Side-chain replacements in a nanobody designed against a Gloeothece heavy metal translocating P-type ATPase

The target is a heavy metal translocating P-type ATPase from Gloeothece, possibly a single domain of it: MEYDVVHQVPGRVRYRIPQLAHDPELVENLQFLLGREEYVTEVRIKPFASSLVVSYQTESLSAEKVQTQLENLFKIADLVFPKEVQKKP

The starting nanobody, numbered sequentially along its chain, is: QVKLQESGGGLVQPGESLTLSCAVSVRDFDRMVFGWYRQAPGKQREMVASILNEVINIYLDSVKGRFTVSRDNTKNTVKLQMNSLKPEDTAIYYCNAFNKRRKRKNEYWGQGTQVTVSS

Computed backbone of the complex, before any changes:
């Protein structure tokens, strides 16, 4: 899925994800996947604005590491819904 | 109803290998997404690897090329092959699973297995 970082400060990042506007299961999957991560403190999705805001703790994970973890969760969320890519080991 | 049971942890020296195994007791194994998480002392738990199916997997950058996640749908087993272990890999490793279609009510965690890489 496509995403861009629109704005970020320590402890908060906003992504633009166009697929959110047309995929309510992606919305639910992102809320689930992000909500179970210990470093995540708030998840706010405005689907029709294609907006995802994540607030997070920086106590033991750097902002860079958190962003990498979030982007990996985006890949999982996308692969669960759109079954368009099969990747050989 | 779903039970995850990790095994294969232990004490090893840097550069050695371990294979972690997660025995999964569930009827719809093929509908599950599995992950390995780890938690070092004093740190927050982090995702190490995730596997959607036998082909699609995702890794923490620091373990890419060293760790391999796999699943065996015949034996209902998920494995994490850990090669070239480093002291920074020392943690409790947890197996995690959730159902693709009922994510909120179907998340499951194992109790963890300790991996210690001596410094």
């Amino acid at each position: 899925m496509e995403y861009d970082v629109v704005h970020q400060v320590p402890g908060r990042v906003r992504y633009r994800i166009p697929q959110l506007a047309h995929d309510p299961e992606l919305v639910e999957n992102l809320q689930f996947l992000l909500g179970r991560e210990e470093y995540v403190t708030e998840v706010r999705i405005k689907p029709f604005a294609s907006s995802l805001v994540v607030s997070y703790q920086t106590e033991s994970l750097s902002a860079e590491k958190v962003q990498t973890q979030l982007e990996n969760l985006f890949k999982i969320a996308d692969l669960v819904f759109p079954k368009e890519v099969q990747k050989k080991p | 109803q779903v039970k995850l049971q990790e095994s294969g942890g232990g004490l090893v020296q840097p550069g050695e290998s371990l294979t972690l195994s997660c025995a999964v007791s569930v009827r719809d194994f093929d509908r599950m997404v599995f992950g390995w998480y780890r938690q070092a002392p004093g740190k927050q738990r982090e995702m190490v690897a995730s596997i959607l199916n036998e082909v699609i997997n995702i890794y923490l950058d620091s373990v890419k090329g060293r760790f391999t996640v796999s699943r065996d749908n015949t034996k209902n087993t998920v494995k994490l092959q850990m090669n070239s272990l480093k002291p920074e890999d020392t943690a409790i490793y947890y197996c995690n699973a959730f159902n693709k279609r009922r994510k909120r009510k179907n998340e499951y965690w194992g109790q963890g297995t300790q991996v210690t890489v001596s410094s």

All structures and binding outcomes here are computed predictions, and none has been measured.

Step 1 makes the replacements E54→Y, I58→W and K103→Y. Predicted affinity is far lower than that of the starting design, which remains the incumbent. Binder E54 and K103 have no steady target contacts, while I58 in CDR2 rests against target N72, K75 and I76. The variant cannot be placed reliably. Tryptophan may be too bulky for this helix face, but its effect is not isolated.

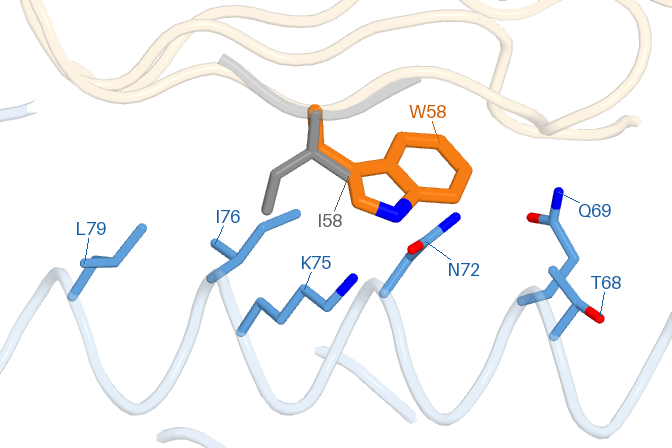
I58→W overlaid on the starting pose near target N72, K75 and I76, with the old side chain gray, the new one orange and target residues blue. These views use one predicted model apiece and draw its polar contacts as dashes; the description keeps to bonds found in a majority of the models.

Step 2 combines L52→I and I58→V in CDR2. The predicted interface is better than the incumbent's, and both are carried forward. Binder residue 52 shifts from target L79 and V80 to I76, while the smaller V58 keeps target N72, K75 and I76. Binder K43 and Q44 each lose a contact with target S60. Compact branched side chains may fit the helix well, though neither replacement can be credited alone.

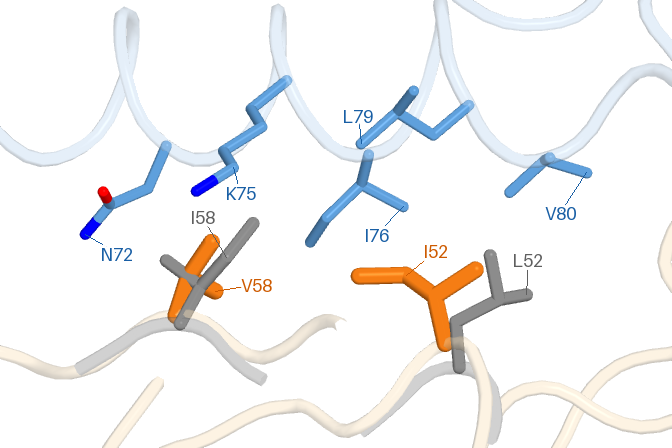
L52→I and I58→V with target N72, K75, I76, L79 and V80.

Step 3 introduces N53→H, K100→R and E107→D. The variant is predicted to bind more strongly and becomes the incumbent. Binder residue 53 has no steady contact in either form. In CDR3, K100 only grazes target V80, whereas R100 meets L79. The shorter D107 preserves the contact with target F32 and the salt bridge to R36. Binder R45 and D61 lose contacts with target E38 and T68, respectively. These changes do not clearly explain the gain.

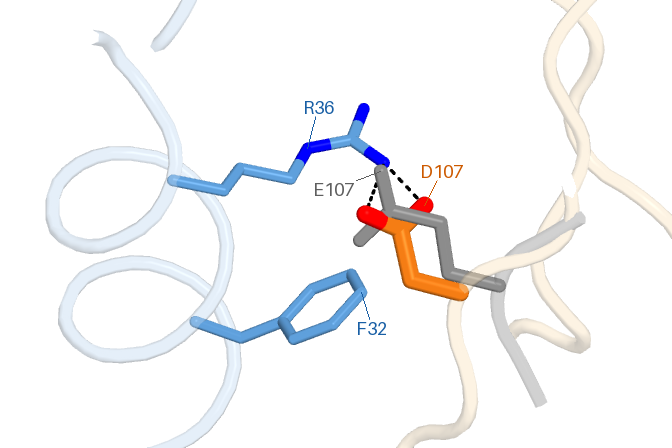
E107→D with target F32 and R36.

Step 4 makes D30→S, N57→F and F98→I. Predicted affinity falls sharply, and the incumbent stands. Of the three original binder residues, only F98 in CDR3 has steady contacts, with target F32 and L33. No dependable pose emerges for the variant. Removing the ring from this nonpolar patch is a plausible cause, but the other replacements may contribute.

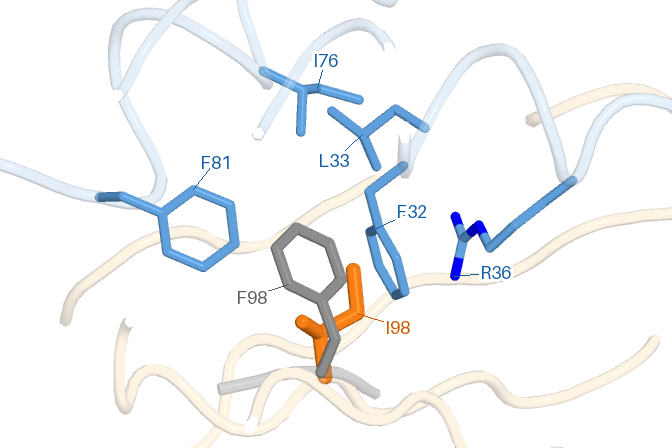
F98→I with target F32, L33, R36, I76 and F81.

Step 5 tests K105→F in CDR3. The modelled interface improves, and the replacement is kept. The lysine touches only target F32, whereas the phenylalanine reaches E28, N29 and F32. A broad ring probably covers this stretch of helix better than a flexible, charged chain. Contacts also form elsewhere, between binder V33 and target V80, binder L60 and target Q69, and binder D61 and target T68.

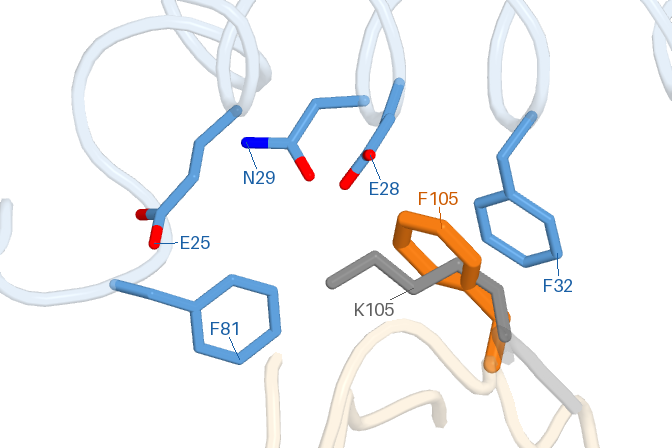
K105→F with target E25, E28, N29, F32 and F81.

Step 6 tests D107→R. This variant is a much weaker predicted binder than the incumbent and is discarded. Binder D107 lies against target F32 and forms a salt bridge with R36; with arginine in its place, the binding pose is uncertain. The charge reversal removes that pairing and would bring two positive groups together, which probably accounts for the loss.

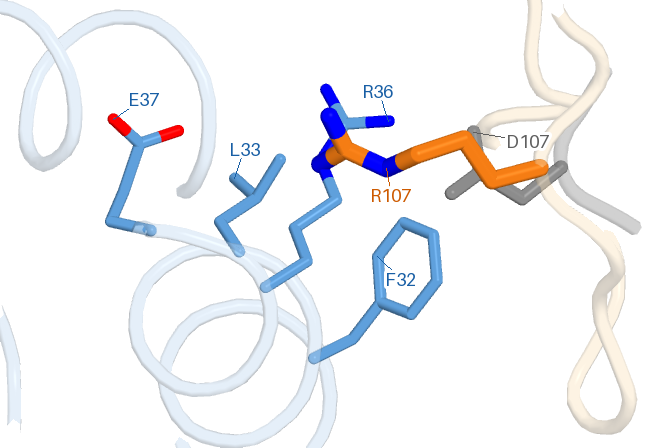
D107→R overlaid on the incumbent's pose, with target F32, L33, R36 and E37.

Step 7 pairs F105→G with D107→Q. Predicted affinity is far lower, so neither is kept. Glycine removes the binder ring that covers target E28, N29 and F32, and neutral glutamine cannot form a salt bridge with target R36. The prediction settles on no reliable arrangement. Either loss, or both, could be responsible.

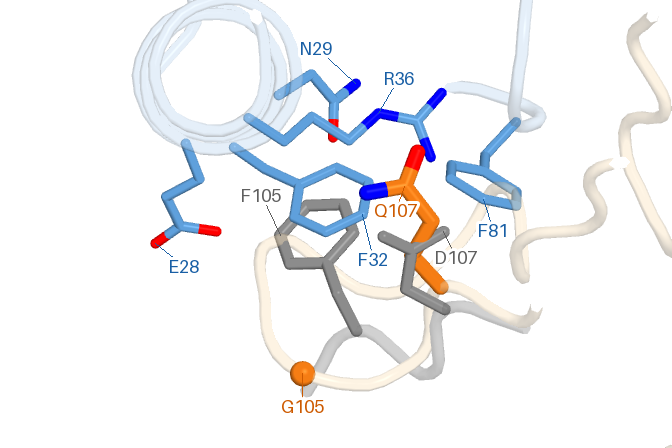
F105→G and D107→Q overlaid on the incumbent's pose, with target E28, N29, F32 and R36.

Step 8 tests F98→H. The predicted interface is far worse than the incumbent's, and the replacement is dropped. Binder F98 by now touches target F32, L33, R36, V80 and F81, of which histidine retains only F32. Binder L60 also loses target Q69. A smaller, more polar ring appears to be a poor match for this largely hydrophobic site.

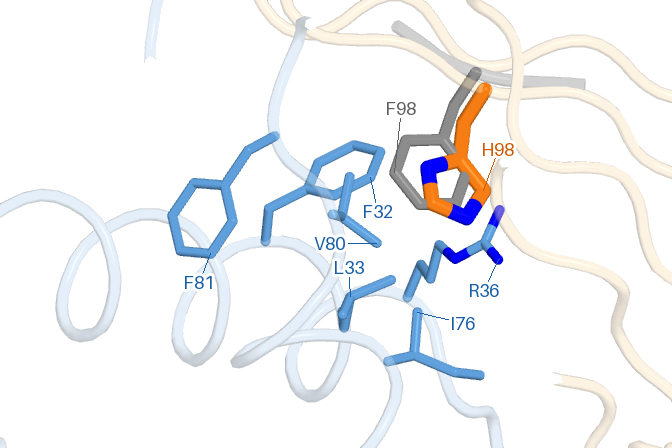
F98→H with target F32, L33, R36, V80 and F81.

Step 9 makes V33→D in CDR1. The variant is expected to bind far more weakly, leaving the incumbent unchanged. Binder V33 makes a nonpolar contact with target V80, while the aspartate variant has no well-defined pose. The likely cost is that of stripping water from a charged group beside a hydrophobic surface.

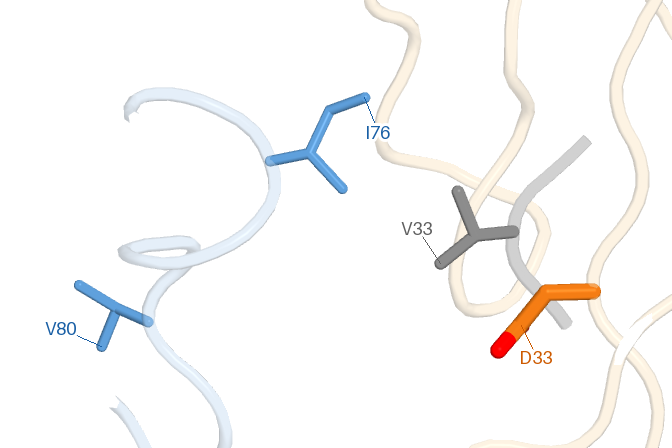
V33→D with target I76 and V80.

Step 10 tests F98→W. Predicted affinity is about the same, and the incumbent keeps its phenylalanine. The binder's tryptophan holds target F32, L33, R36 and V80, giving up F81. The site evidently accommodates a larger, mostly nonpolar ring, with no apparent benefit from the extra bulk.

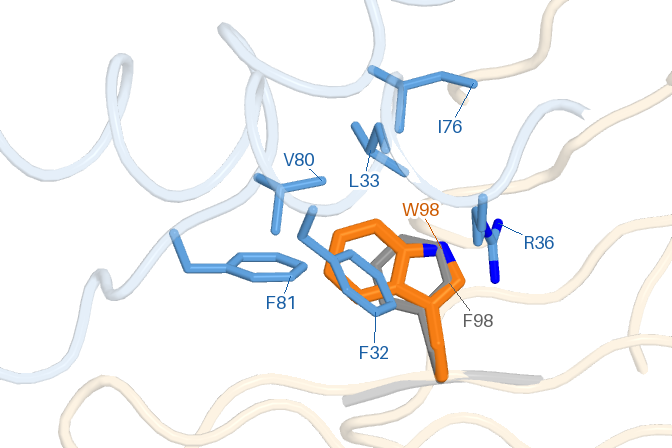
F98→W with target F32, L33, R36, V80 and F81.

Step 11 tests R100→L. The computed interface is worse, and arginine stays. In the incumbent, binder R100 now forms a salt bridge with target E28 and hydrogen bonds to N29 and the E25 backbone, and also touches F81. Leucine instead lies against target N29, F32 and I76. Binder I52 and H53 gain target F81 and binder F98 gains target I76, while binder V33 and F98 lose target V80. The new nonpolar contacts apparently do not make up for the lost polar network.

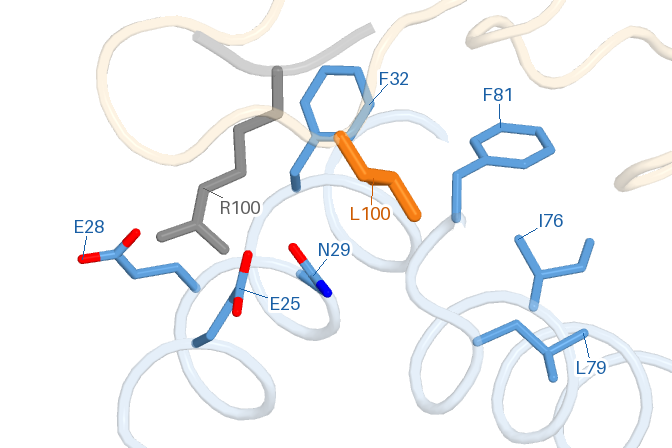
R100→L with target E25, E28, N29, F32, I76 and F81.

Step 12 combines R100→W and F105→N. As a variant of the incumbent, this is a much weaker predicted binder and is set aside. Binder W100 touches target V80 and F81 but makes none of the arginine's polar bonds, and binder N105 has no steady contact. Binder L60 loses target Q69. Both positions thus release the target helix around E28 and N29, which may explain the size of the drop.

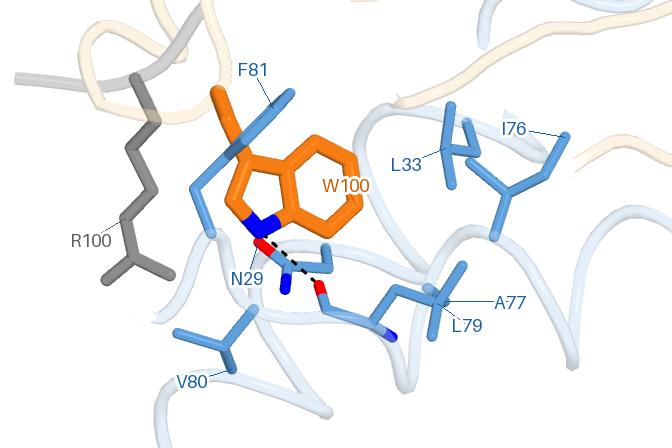
R100→W with target N29, L33, I76, L79, V80 and F81.

Step 13 tests F98→Q. Predicted affinity is far lower, and the incumbent stands. The binder ring bridging target F32 and L33 with V80 and F81 gives way to a flexible amide, and the complex can no longer be modelled with confidence. As with histidine, the result suggests that this site disfavors a polar side chain.

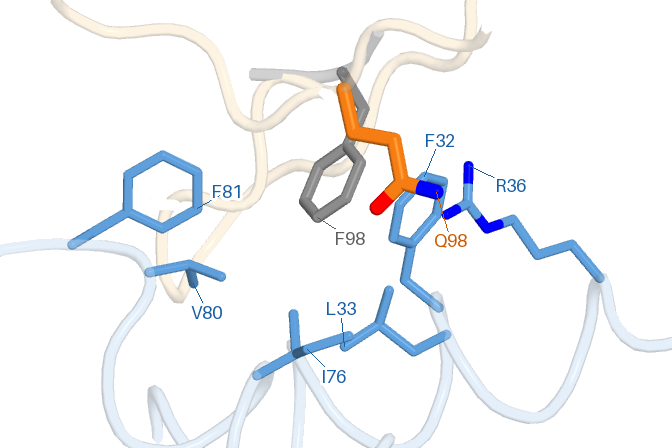
F98→Q overlaid on the incumbent's pose, with target F32, L33, R36, V80 and F81.

Step 14 pairs V58→L with F98→Y. The predicted interface is much worse, and neither is retained. Binder L58 touches the same target residues as valine, while Y98 keeps target F32, L33 and R36 but loses V80 and F81. Binder M47, L60 and R100 lose contacts with target L73, Q69 and the E25 backbone, respectively, although binder D61 gains a hydrogen bond to target T68. The tyrosine hydroxyl may be unwelcome in the nonpolar site, but an effect of leucine cannot be excluded.

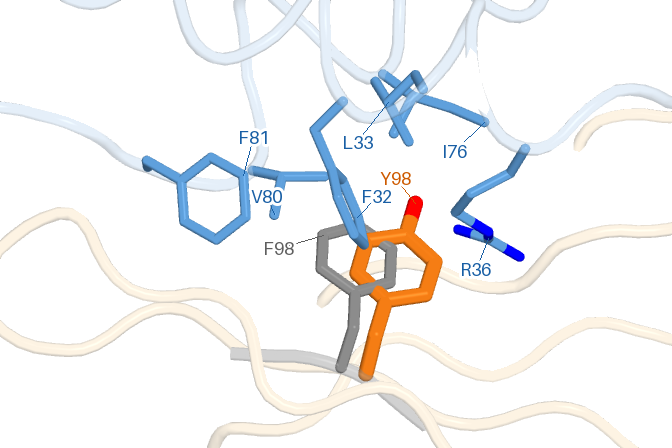
F98→Y with target F32, L33, R36, V80 and F81.

Step 15 makes N57→R and Y59→S in CDR2. The variant is predicted to bind far more weakly and is discarded. Binder N57 only brushes target K75, and the Y59 backbone hydrogen-bonds to target N72. The variant's placement is unresolved. Serine could make the same backbone bond, so the contacts offer no direct explanation. Repulsion between the new arginine and target K75, or lost structural support from the tyrosine, is possible.

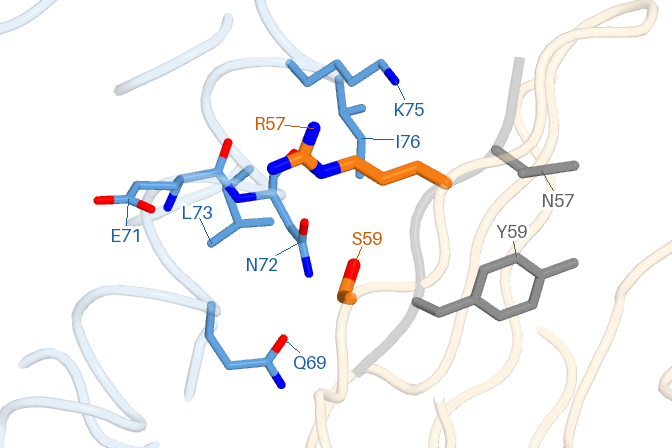
N57→R and Y59→S overlaid on the incumbent's pose, with target N72, K75 and I76.

Step 16 combines I56→L and F98→G. Predicted affinity drops steeply, and the incumbent is unchanged. Binder I56 in CDR2 touches target L79, and leucine is a conservative substitute, whereas glycine would leave the space around target F32, L33, V80 and F81 unfilled. No trustworthy pose results. The glycine is the more likely cause, though it is not tested alone.

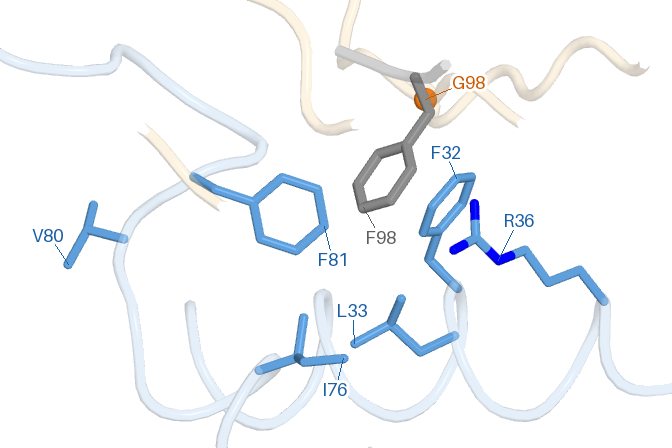
F98→G with target F32, L33, R36, V80 and F81.

Step 17 pairs N96→S with F98→I in CDR3. The modelled interface is worse than the incumbent's, so both are dropped. Binder S96 preserves the hydrogen bond to target R36, and I98 keeps target F32, R36 and F81 but loses L33 and V80. Binder F105 gains target F81 and binder W109 gains target R36, while binder R100 loses some contact with target E25 and E28. Isoleucine may fill the site only partly. The milder decline than in step 4 suggests that the accompanying replacements or the changed background matter too.

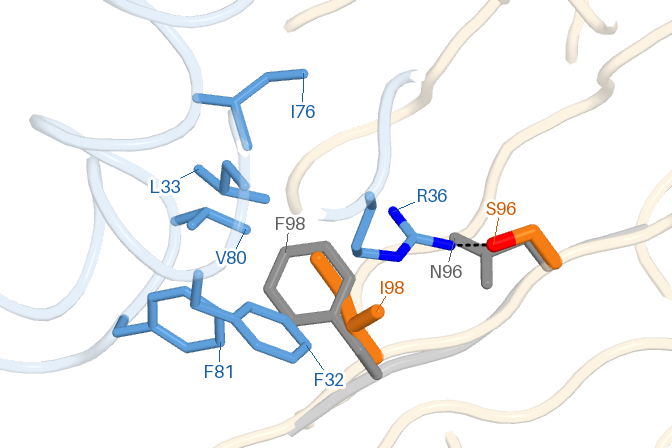
N96→S and F98→I with target F32, L33, R36, V80 and F81.

Step 18 introduces V33→I and N57→S. The variant is a stronger predicted binder and becomes the incumbent. Binder I33 keeps target V80 and adds I76, while S57, like the asparagine, only skims target K75. Binder F98 also gains target I76, and binder R100 gains target V80. The extra carbon at position 33 plausibly fills out the hydrophobic interface, although the serine may share in the gain.

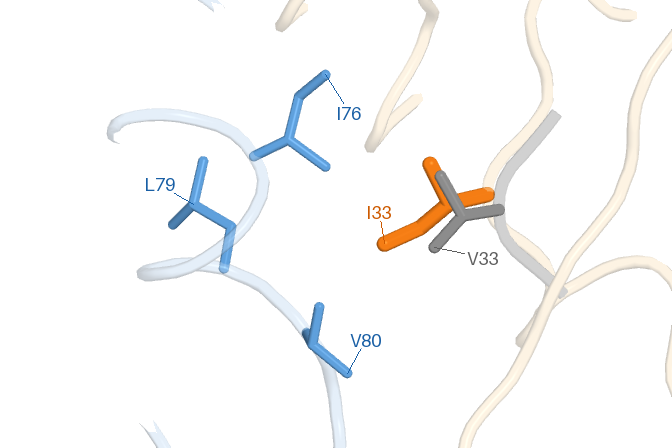
V33→I with target I76, L79 and V80.

The best design overall carries V33→I, L52→I, N53→H, N57→S, I58→V, K100→R, K105→F and E107→D. It is predicted to bind far better than the starting design, with a confidently modelled interface.

Its sequence is: QVKLQESGGGLVQPGESLTLSCAVSVRDFDRMIFGWYRQAPGKQREMVASIIHEVISVYLDSVKGRFTVSRDNTKNTVKLQMNSLKPEDTAIYYCNAFNRRRKRFNDYWGQGTQVTVSS

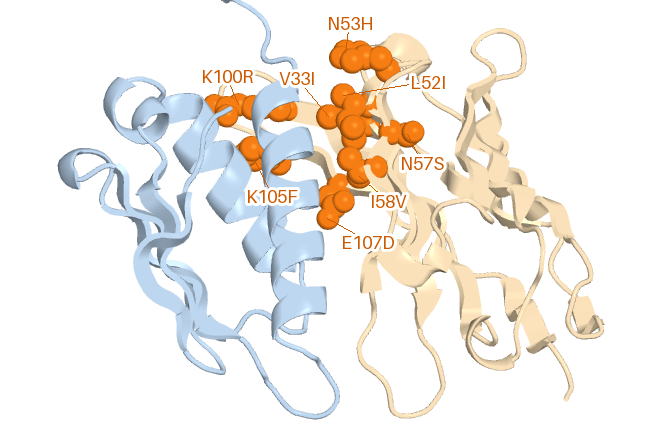
The final complex, with the target pale blue, the binder pale orange and side chains that differ from the start shown as orange spheres.

The predictions favor a binder that covers the target's hydrophobic surface at F32, L33, I76, L79, V80 and F81. Binder position 98 is central and does best with phenylalanine or tryptophan. Around it, the best design uses aliphatic side chains at 33, 52, 56 and 58, and phenylalanine at 105 extends the coverage along target E28, N29 and F32. At the edges, the predictions favor complementary charges: arginine at binder 100 for target E25, E28 and N29, and an acidic residue at binder 107 for target R36, which also hydrogen-bonds to binder N96. Binder framework residues Y37, Q44, R45, E46 and M47 contribute contacts with target R36 to Y39, Q57, K65, Q69, L73 and I76, but they are never varied, so their preferences are unknown.

The clearest replacements to avoid, by these predictions, are histidine or glutamine at binder 98, aspartate at 33, leucine at 100 and arginine at 107. Isoleucine, glycine or tyrosine at 98, tryptophan at 100, larger side chains at 58 and loss of the ring at 105 also appear unfavorable, though each is seen only alongside other replacements.